The binder covers a long helical surface of its target, a TIGR01841 family phasin from Phyllobacteriaceae. Small alanines, serines and threonines line this surface, among larger hydrophobic and charged side chains.

Target sequence: MMQSFEDTNKLGKEYMDSGLTSAAALSKGFQAIAVETTEFSKKSFETATAAVEKLVAAKSLDTAIEVQSDYAKQAYEAFVAEATKLSDLYADLVKDAYKPFESVVSKTV

The starting binder is a 72-residue minibinder, two helices joined by a loop: DDDDDDDDLREELIRKLERNLEIAEAQLRFNKEMAKIAADNGFDEALKEYEALIEEIEELIEELEEFIEELQ

A model of the two together, with the target as the first chain:
């Protein structure tokens, strides 16, 4: 049967509150990603700068090749770790955005 | 030649940080609008969440601005 005027208004407010809460979860996830990418940029710059300093100090071709090889390995490993961490942050973002719907899923089980 | 490599890395990082700063400023405007909506409608818990986010975004903006200045 048709809900009362007060019940309809309450439902509308609850929907708006849920939407604002979901948007806050999205904002929180994006902020976490922004912080992570900033920290990665800083660490990557420090690593690259240290490699350049070692390269400048190199006294042989063999040493220079070793410095570049070590940096390449370190950069690759850091990139893989960052990609993994970002994937986890995006997965958390998606999960948190769907949290308002978890009660519906649990009732159908 | 070594200095050239370092300058290229620094310039690329500055450009990336400037993009991140633009994004953070857009996030700040969005979260301020959401906070206003929450306050106008009496959604106190949502408002508290957005106010905390605004503070965190402002701190990130300051960090980005300081880092960009340090690199220049």
């Amino acid at each position: 049967m048709m809900q009362s005027f007060e019940d309809t208004n309450k439902l509308g407010k609850e929907y708006m509150d849920s939407g604002l809460t979901s948007a806050a979860a999205l904002s929180k996830g994006f902020q976490a990603i922004a912080v992570e990418t900033t920290e990665f940029s800083k660490k990557s710059f420090e690593t690259a700068t240290a490699a350049v300093e070692k390269l400048v100090a190199a006294k042989s071709l063999d040493t220079a090749i070793e410095v570049q090889s070590d940096y390449a390995k370190q950069a690759y490993e850091a990139f893989v770790a960052e990609a993994t961490k970002l994937s986890d942050l995006y997965a958390d973002l998606v999960k948190d955005a769907y949290k308002p719907f978890e009660s519906v899923v649990s009732k159908t089980v | 030649d070594d200095d050239d490599d370092d300058d290229d890395l620094r310039e690329e990082l500055i450009r990336k940080l400037e993009r991140n700063l633009e994004i953070a400023e857009a996030q700040l405007r969005f979260n301020k609008e959401m906070a206003k909506i929450a306050a106008d409608n009496g959604f106190d818990e949502a408002l508290k969440e957005y106010e905390a986010l605004i503070e965190e975004i402002e701190e990130l903006i300051e960090e980005l601005e300081e880092f960009i200045e340090e690199l220049q």

All structures and changes in binding here are computed, not measured. Each candidate makes one or more swaps in the parent, the best binder so far, and is compared with it.

## Candidate 1

Q: What follows from glutamine 27 to aspartate, leucine 60 to arginine and leucine 64 to arginine? Binder Gln27 grazes target Phe30 and Gln31, binder Leu60 packs against target Ala34 and Thr38, and binder Leu64 brushes that threonine.

A: The candidate ranks far worse, and no reliable complex emerges. Three new charges may suit this largely uncharged patch poorly, though their effects cannot be separated.

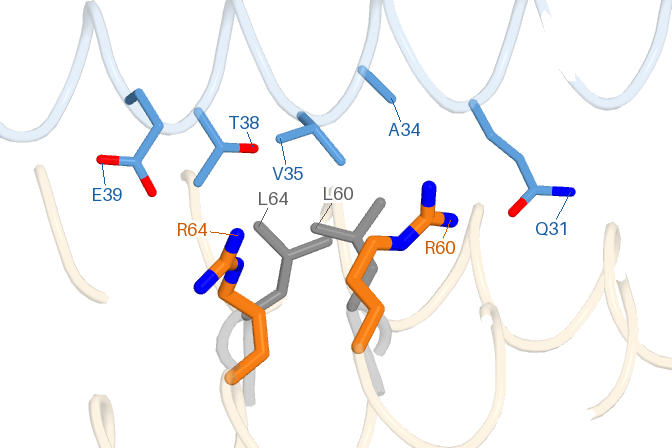
Leucines 60 and 64 to arginine near target Ala34, Val35 and Thr38, with old side chains gray, new ones orange and target residues blue. In every panel, a dashed line is a polar contact in that particular model; the text follows the consensus of the predictions, so the two can differ.

## Candidate 2

Q: Does lysine 16 to arginine matter, at a first-helix position with no lasting target contact?

A: It ranks about the same, and the parent stays. Arginine keeps the positive charge and likewise finds no steady partner.

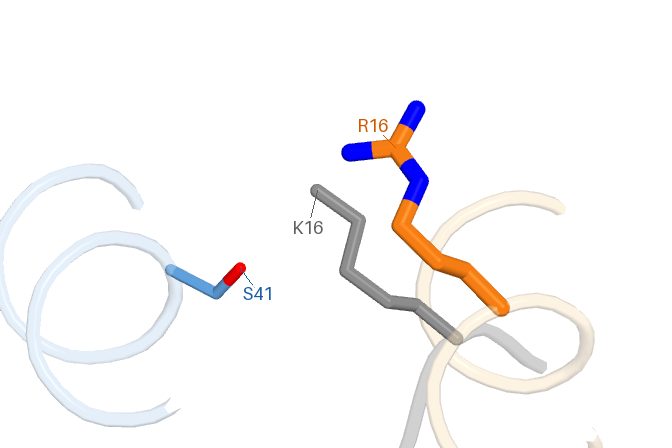
Lysine 16 to arginine beside target Ser41.

## Candidate 3

Q: How do arginine 10 to glutamate, glutamine 27 to asparagine and alanine 38 to leucine fare? The old residues lightly touch the target at Phe45, at Phe30 and Gln31, and at Leu20, respectively.

A: They are expected to hurt greatly. The binder's placement becomes uncertain, and such faint contacts do not explain why.

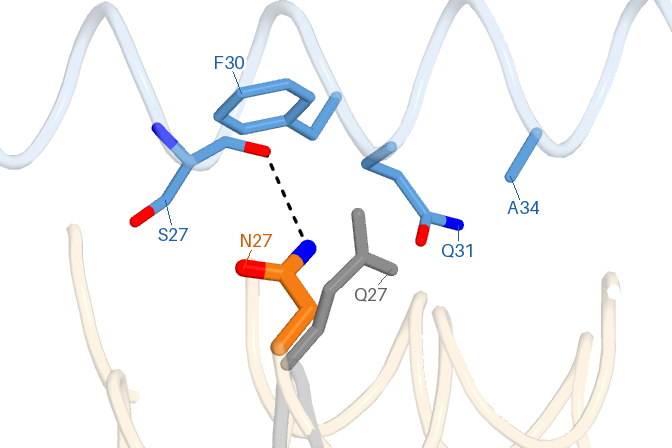
Glutamine 27 to asparagine near target Ser27, Phe30 and Gln31.

## Candidate 4

Q: What about leucine 13 to phenylalanine, isoleucine 37 to valine and tyrosine 50 to alanine? Binder Leu13 rests on target Ser41 and Phe45, and binder Ile37 on target Leu20. Binder Tyr50 covers target Leu20, Ala23 and Ala24, hydrogen-bonding to the backbone there.

A: The trio ranks far lower, with no dependable binding arrangement. Losing tyrosine's ring and hydroxyl is a plausible cause, but the other swaps may contribute.

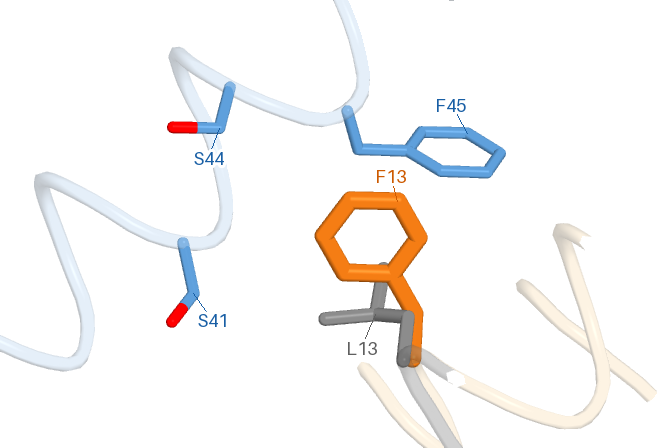
Leucine 13 to phenylalanine near target Ser41 and Phe45.

## Candidate 5

Q: What does isoleucine 57 to tryptophan do? This second-helix isoleucine only skims target Gln31.

A: It is expected to enhance affinity greatly, and the candidate becomes the parent. Binder Trp57 packs against target Phe30, Gln31 and Ala34 and hydrogen-bonds to target Ser27. Its broad ring probably fills space that isoleucine leaves open, while offering a ring NH to a polar neighbor. Elsewhere, binder Asn20 gains hydrogen bonds to target Thr37 and Thr38, and binder Leu9 meets target Phe45, although binder Tyr50 and Glu56 give up some contact.

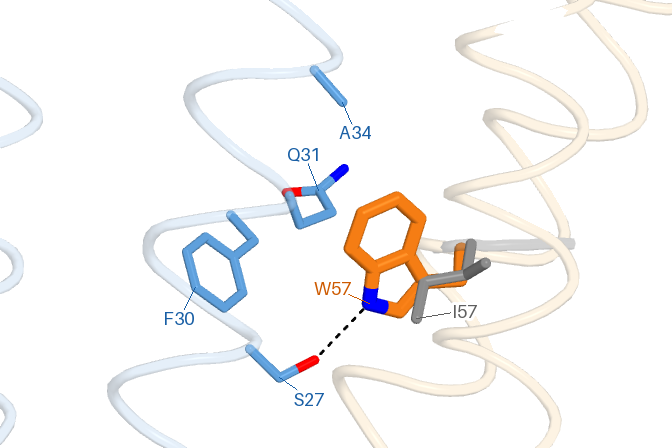
Isoleucine 57 to tryptophan among target Ser27, Phe30, Gln31 and Ala34.

## Candidate 6

Q: What comes of asparagine 20 to isoleucine, phenylalanine 43 to histidine and alanine 46 to proline? Binder Asn20 bonds to target Thr37 and Thr38. In the binder's loop, Phe43 lies on target Lys13, Met16, Asp17 and Leu20, while nearby binder Ala46 grazes target Asp17, Leu20 and Thr21.

A: This ranks far worse. The binder docks differently, its Ile20 against target Ala51, Val52 and Tyr71, and its His43 and Pro46 around target Phe30. Losing asparagine's hydrogen bonds may release the original alignment.

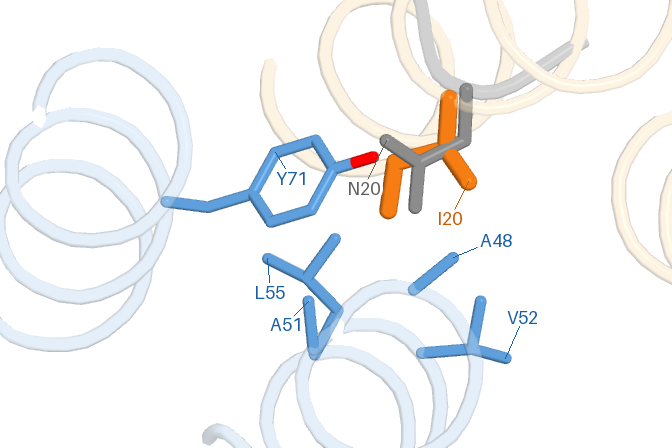
Asparagine 20 to isoleucine, superimposed near target Ala51, Val52 and Tyr71.

## Candidate 7

Q: How do leucine 13 to alanine, asparagine 31 to histidine and alanine 38 to leucine compare? Binder Leu13 packs against target Ser41 and Phe45, binder Asn31 hydrogen-bonds to target Ser27, and binder Ala38 brushes target Leu20.

A: They rank much lower, leaving the complex poorly defined. Reduced hydrophobic cover, a disturbed hydrogen bond or crowding could each be responsible.

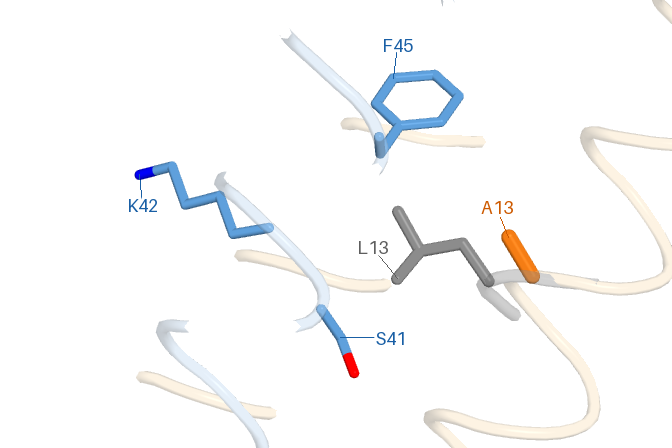
Leucine 13 to alanine, superimposed near target Ser41 and Phe45.

## Candidate 8

Q: What is the effect of glutamine 27 to histidine, glutamate 49 to glutamine and leucine 64 to lysine? In this parent, binder Gln27 hydrogen-bonds to target Ser27, binder Glu49 skims target Ala24, and binder Leu64 rests on target Thr38.

A: The set is expected to reduce affinity sharply. Binder His27 trades its hydrogen bond for packing on target Phe30, binder Gln49 stays peripheral, and binder Lys64 bonds to target Thr38. Binder Leu9, Leu13 and Asn20 all lose contacts, suggesting that the first helix sits less snugly.

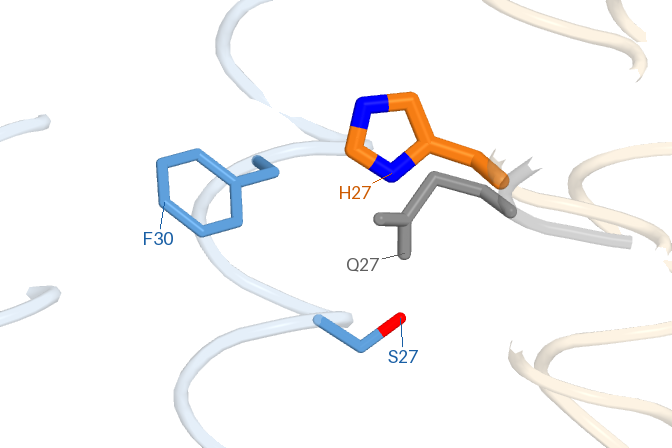
Glutamine 27 to histidine beside target Ser27 and Phe30.

## Candidate 9

Q: Where do leucine 9 to arginine, leucine 53 to serine and phenylalanine 67 to leucine lead? The old residues pack against the target at Phe45 and Ala48, at Ala24, Ser27 and Lys28, and at Lys42, respectively.

A: The candidate ranks far lower. Binder Arg9 keeps only target Phe45, and binder Ser53 and Leu67 scarcely reach the surface. Thinner packing across all three sites is a likely reason.

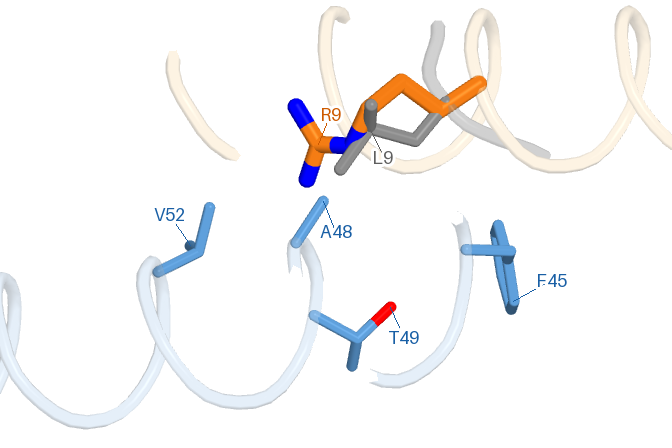
Leucine 9 to arginine near target Phe45 and Ala48.

## Candidate 10

Q: What does phenylalanine 43 to histidine do alone? The phenyl ring covers target Lys13, Met16, Asp17 and Leu20.

A: It is expected to hurt badly. Histidine hydrogen-bonds to target Asp17 and keeps the other partners except Lys13. A smaller, more polar ring probably shields the target's greasy Met16 and Leu20 less well, and a new hydrogen bond need not repay that.

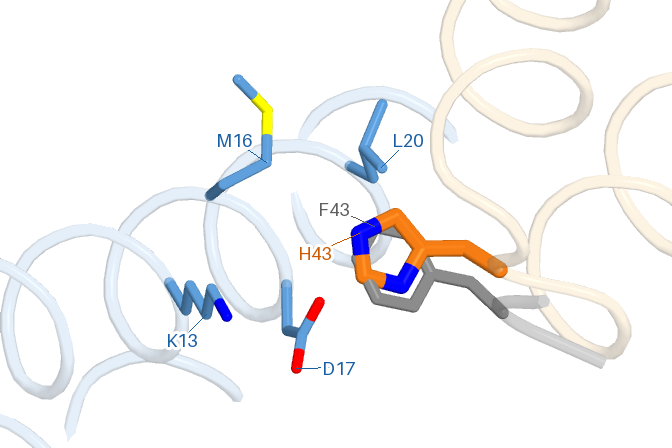
Phenylalanine 43 to histidine against target Lys13, Met16, Asp17 and Leu20.

## Candidate 11

Q: What happens with leucine 13 to alanine, alanine 38 to glutamate and leucine 71 to lysine? Both leucines press on target Phe45, the first also on target Ser41, and the alanine grazes target Leu20.

A: This ranks much worse. The binder shifts, none of the new residues holds a steady contact, and binder Asn20 loses its threonine partners. Uncovering the target's Phe45 may be part of the cost.

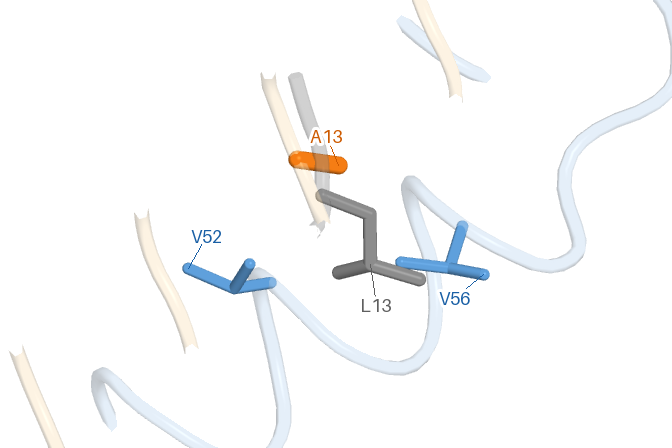
Leucine 13 to alanine, superimposed near target Val52 and Val56.

## Candidate 12

Q: How does asparagine 20 to leucine fare, given the asparagine's hydrogen bonds to target Thr37 and Thr38?

A: It is expected to reduce affinity greatly. The binder relocates, putting its Leu20 against target Ala51, Val52 and Tyr71, just as with isoleucine. Neither hydrophobic side chain can pair with threonine hydroxyls, so the amide probably helps align the helices.

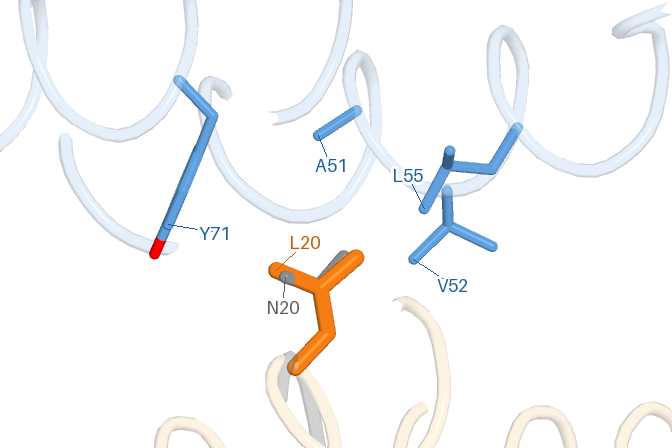
Asparagine 20 to leucine, superimposed near target Ala51, Val52 and Tyr71.

## Candidate 13

Q: What of leucine 64 to arginine on its own, where the leucine packs against target Thr38?

A: It ranks far lower and yields no trustworthy complex. Like lysine earlier, arginine may bring charge to a spot better suited to nonpolar packing.

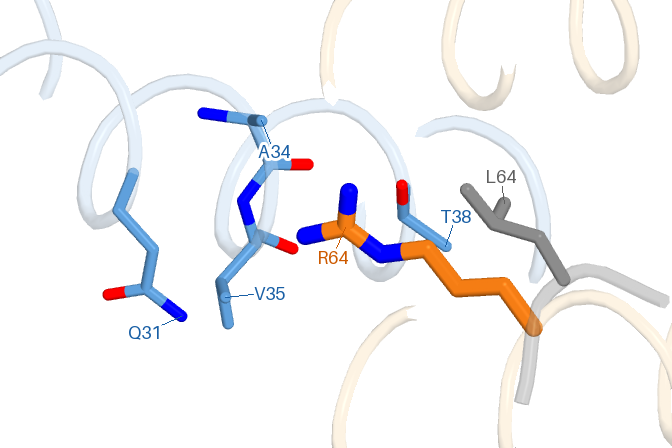
Leucine 64 to arginine, superimposed near target Val35 and Thr38.

## Candidate 14

Q: What results from leucine 17 to phenylalanine, phenylalanine 43 to serine and tyrosine 50 to tryptophan? Binder Leu17 brushes target Thr38, and binder Phe43 covers the patch around target Met16. Binder Tyr50 packs on target Leu20 and Ala24 and bonds to their backbone.

A: The combination ranks far worse. Binder Phe17 reaches target Ser41, while binder Trp50 covers target Ala23, Ala24 and Ser27 but loses the backbone bond to Ala24. Binder Ser43 only hydrogen-bonds to target Asp17. Its lost packing is a reasonable suspect, though contacts also change elsewhere.

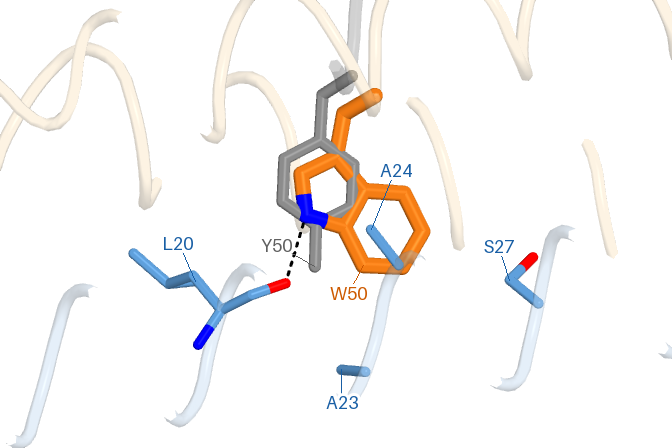
Tyrosine 50 to tryptophan near target Leu20, Ala23, Ala24 and Ser27.

## Candidate 15

Q: How do lysine 16 to aspartate, alanine 46 to proline and glutamate 56 to aspartate fare? Binder Lys16 now grazes target Ser41, binder Ala46 skims target Asp17, Leu20 and Thr21, and binder Glu56 rests on target Gln31.

A: They are expected to help, and all three pass into the new parent. Binder Asp16 hydrogen-bonds to target Ser41, binder Pro46 packs on target Asp17 and Leu20, and binder Asp56 keeps target Gln31. Binder Asn20 adds a bond to the backbone of target Ala34, while binder Ile37 leaves target Leu20. Aspartate suits a serine hydroxyl, and proline may steady the start of the second helix, but no single swap can take the credit.

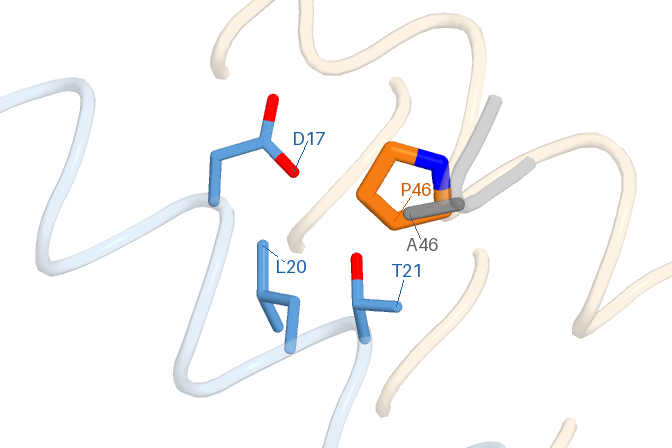
Alanine 46 to proline near target Asp17, Leu20 and Thr21.

## Candidate 16

Q: What does phenylalanine 43 to histidine do in this parent, where the ring still covers target Lys13, Met16, Asp17 and Leu20?

A: It ranks lower, by less than before. Histidine keeps the same partners, so the difference probably lies in its polarity.

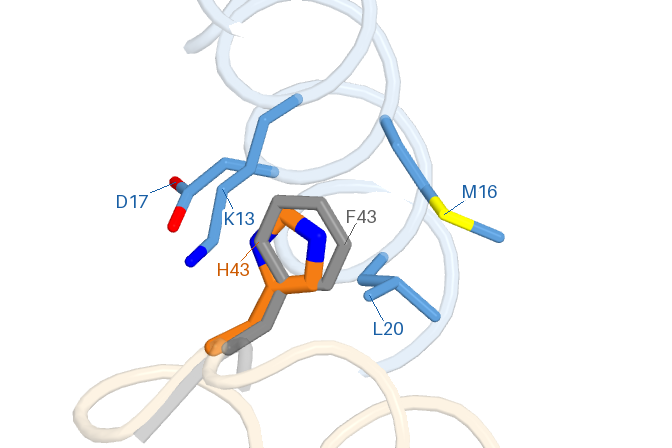
Phenylalanine 43 to histidine beside target Lys13, Met16, Asp17 and Leu20.

## Candidate 17

Q: Does aspartate 2 to asparagine matter? This residue at the binder's tip brushes target Val56.

A: The ranking is essentially unchanged, and the parent stays. Asparagine packs against that valine, but contact at a helix end, which often frays, may count for little.

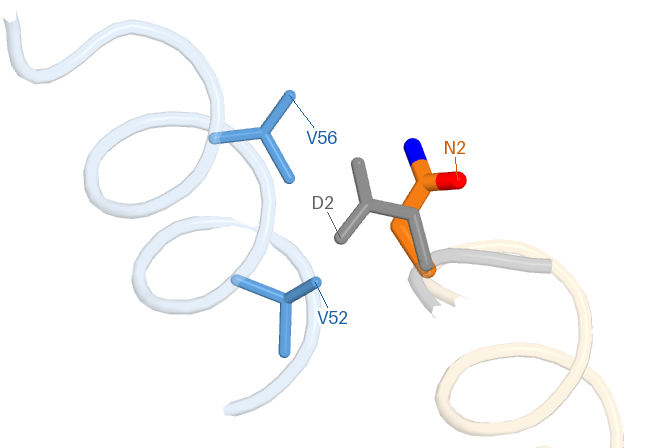
Aspartate 2 to asparagine near target Val52 and Val56.

## Candidate 18

Q: What follows from methionine 34 to glutamate, where the methionine lightly touches target Leu20?

A: It is expected to hurt severely. Glutamate packs against that leucine, but the binder shifts and its Asp16, Asn20 and Pro46 lose contacts. A charge is probably costly against this hydrophobic side chain.

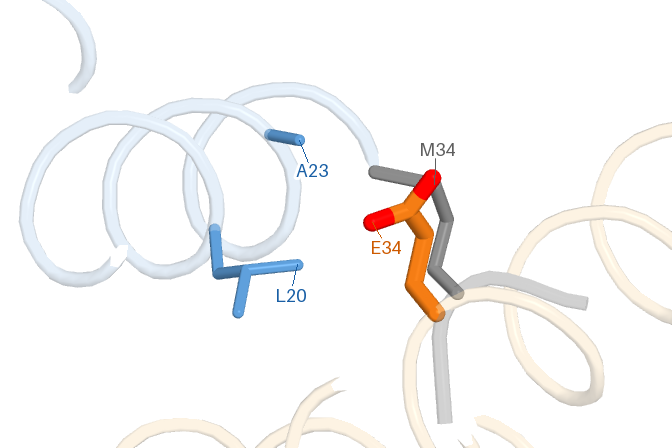
Methionine 34 to glutamate near target Leu20 and Ala23.

## Candidate 19

Q: And leucine 64 to threonine, with the leucine now only grazing target Thr38?

A: The candidate ranks far worse. Threonine makes the same faint contact, and binder Leu71 gains target Phe45, but binder Asn20 and Pro46 lose contacts. The local contact explains little; given the arginine result, leucine's nonpolar bulk may support the binder's own helices.

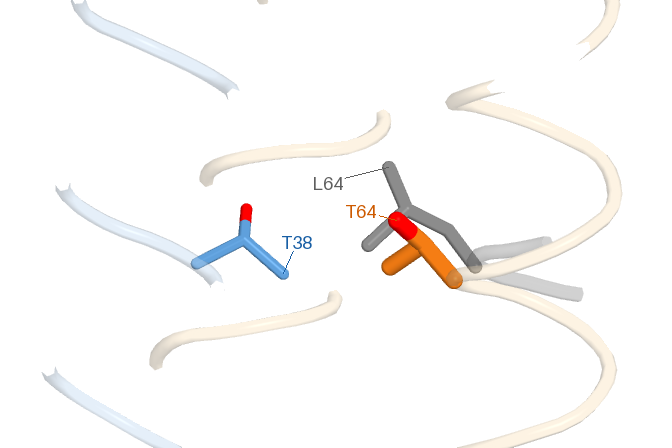
Leucine 64 to threonine beside target Thr38.

## The resulting binder

Candidate 15 is the best overall, carrying Asp16, Pro46, Asp56 and Trp57. It ranks far better than the start, with a confidently predicted interface.

Final sequence: DDDDDDDDLREELIRDLERNLEIAEAQLRFNKEMAKIAADNGFDEPLKEYEALIEDWEELIEELEEFIEELQ

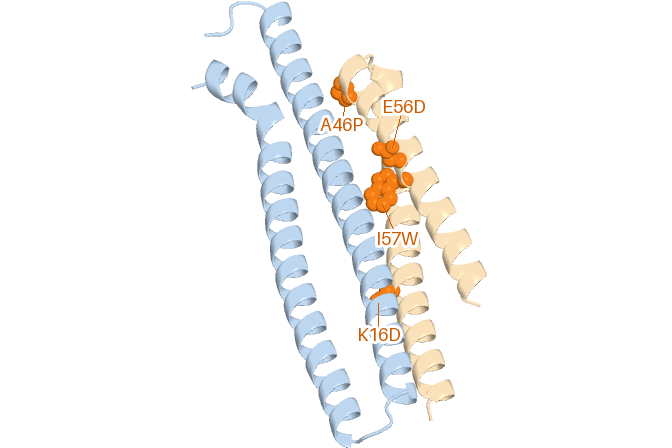
The final complex, with the target pale blue, the binder pale orange and side chains that differ from the start as orange spheres.

The predictions favor hydrophobic cover along the target's helical face. On the binder, single swaps support tryptophan at 57, against target Phe30, Gln31 and Ala34, and phenylalanine at 43, over target Met16 and Leu20. Binder Leu9 and Leu13 cover target Phe45, binder Tyr50 and Leu53 flank target Ala24, binder Leu60 meets target Ala34 and Val35, and binder Phe67 lies on target Lys42, though these are tested only in groups.

They also favor polar side chains facing the target's hydroxyls, above all binder Asn20 at target Thr37 and Thr38. Binder Gln27 and Asn31 pair with target Ser27, and binder Asp16, helpful in company with Pro46 and Asp56, pairs with target Ser41.

The choices they disfavor in the binder are a hydrophobic residue at 20, histidine at 43, glutamate at 34, and arginine or threonine at 64. Even where a nonpolar residue hardly touches the target, a polar replacement can be costly.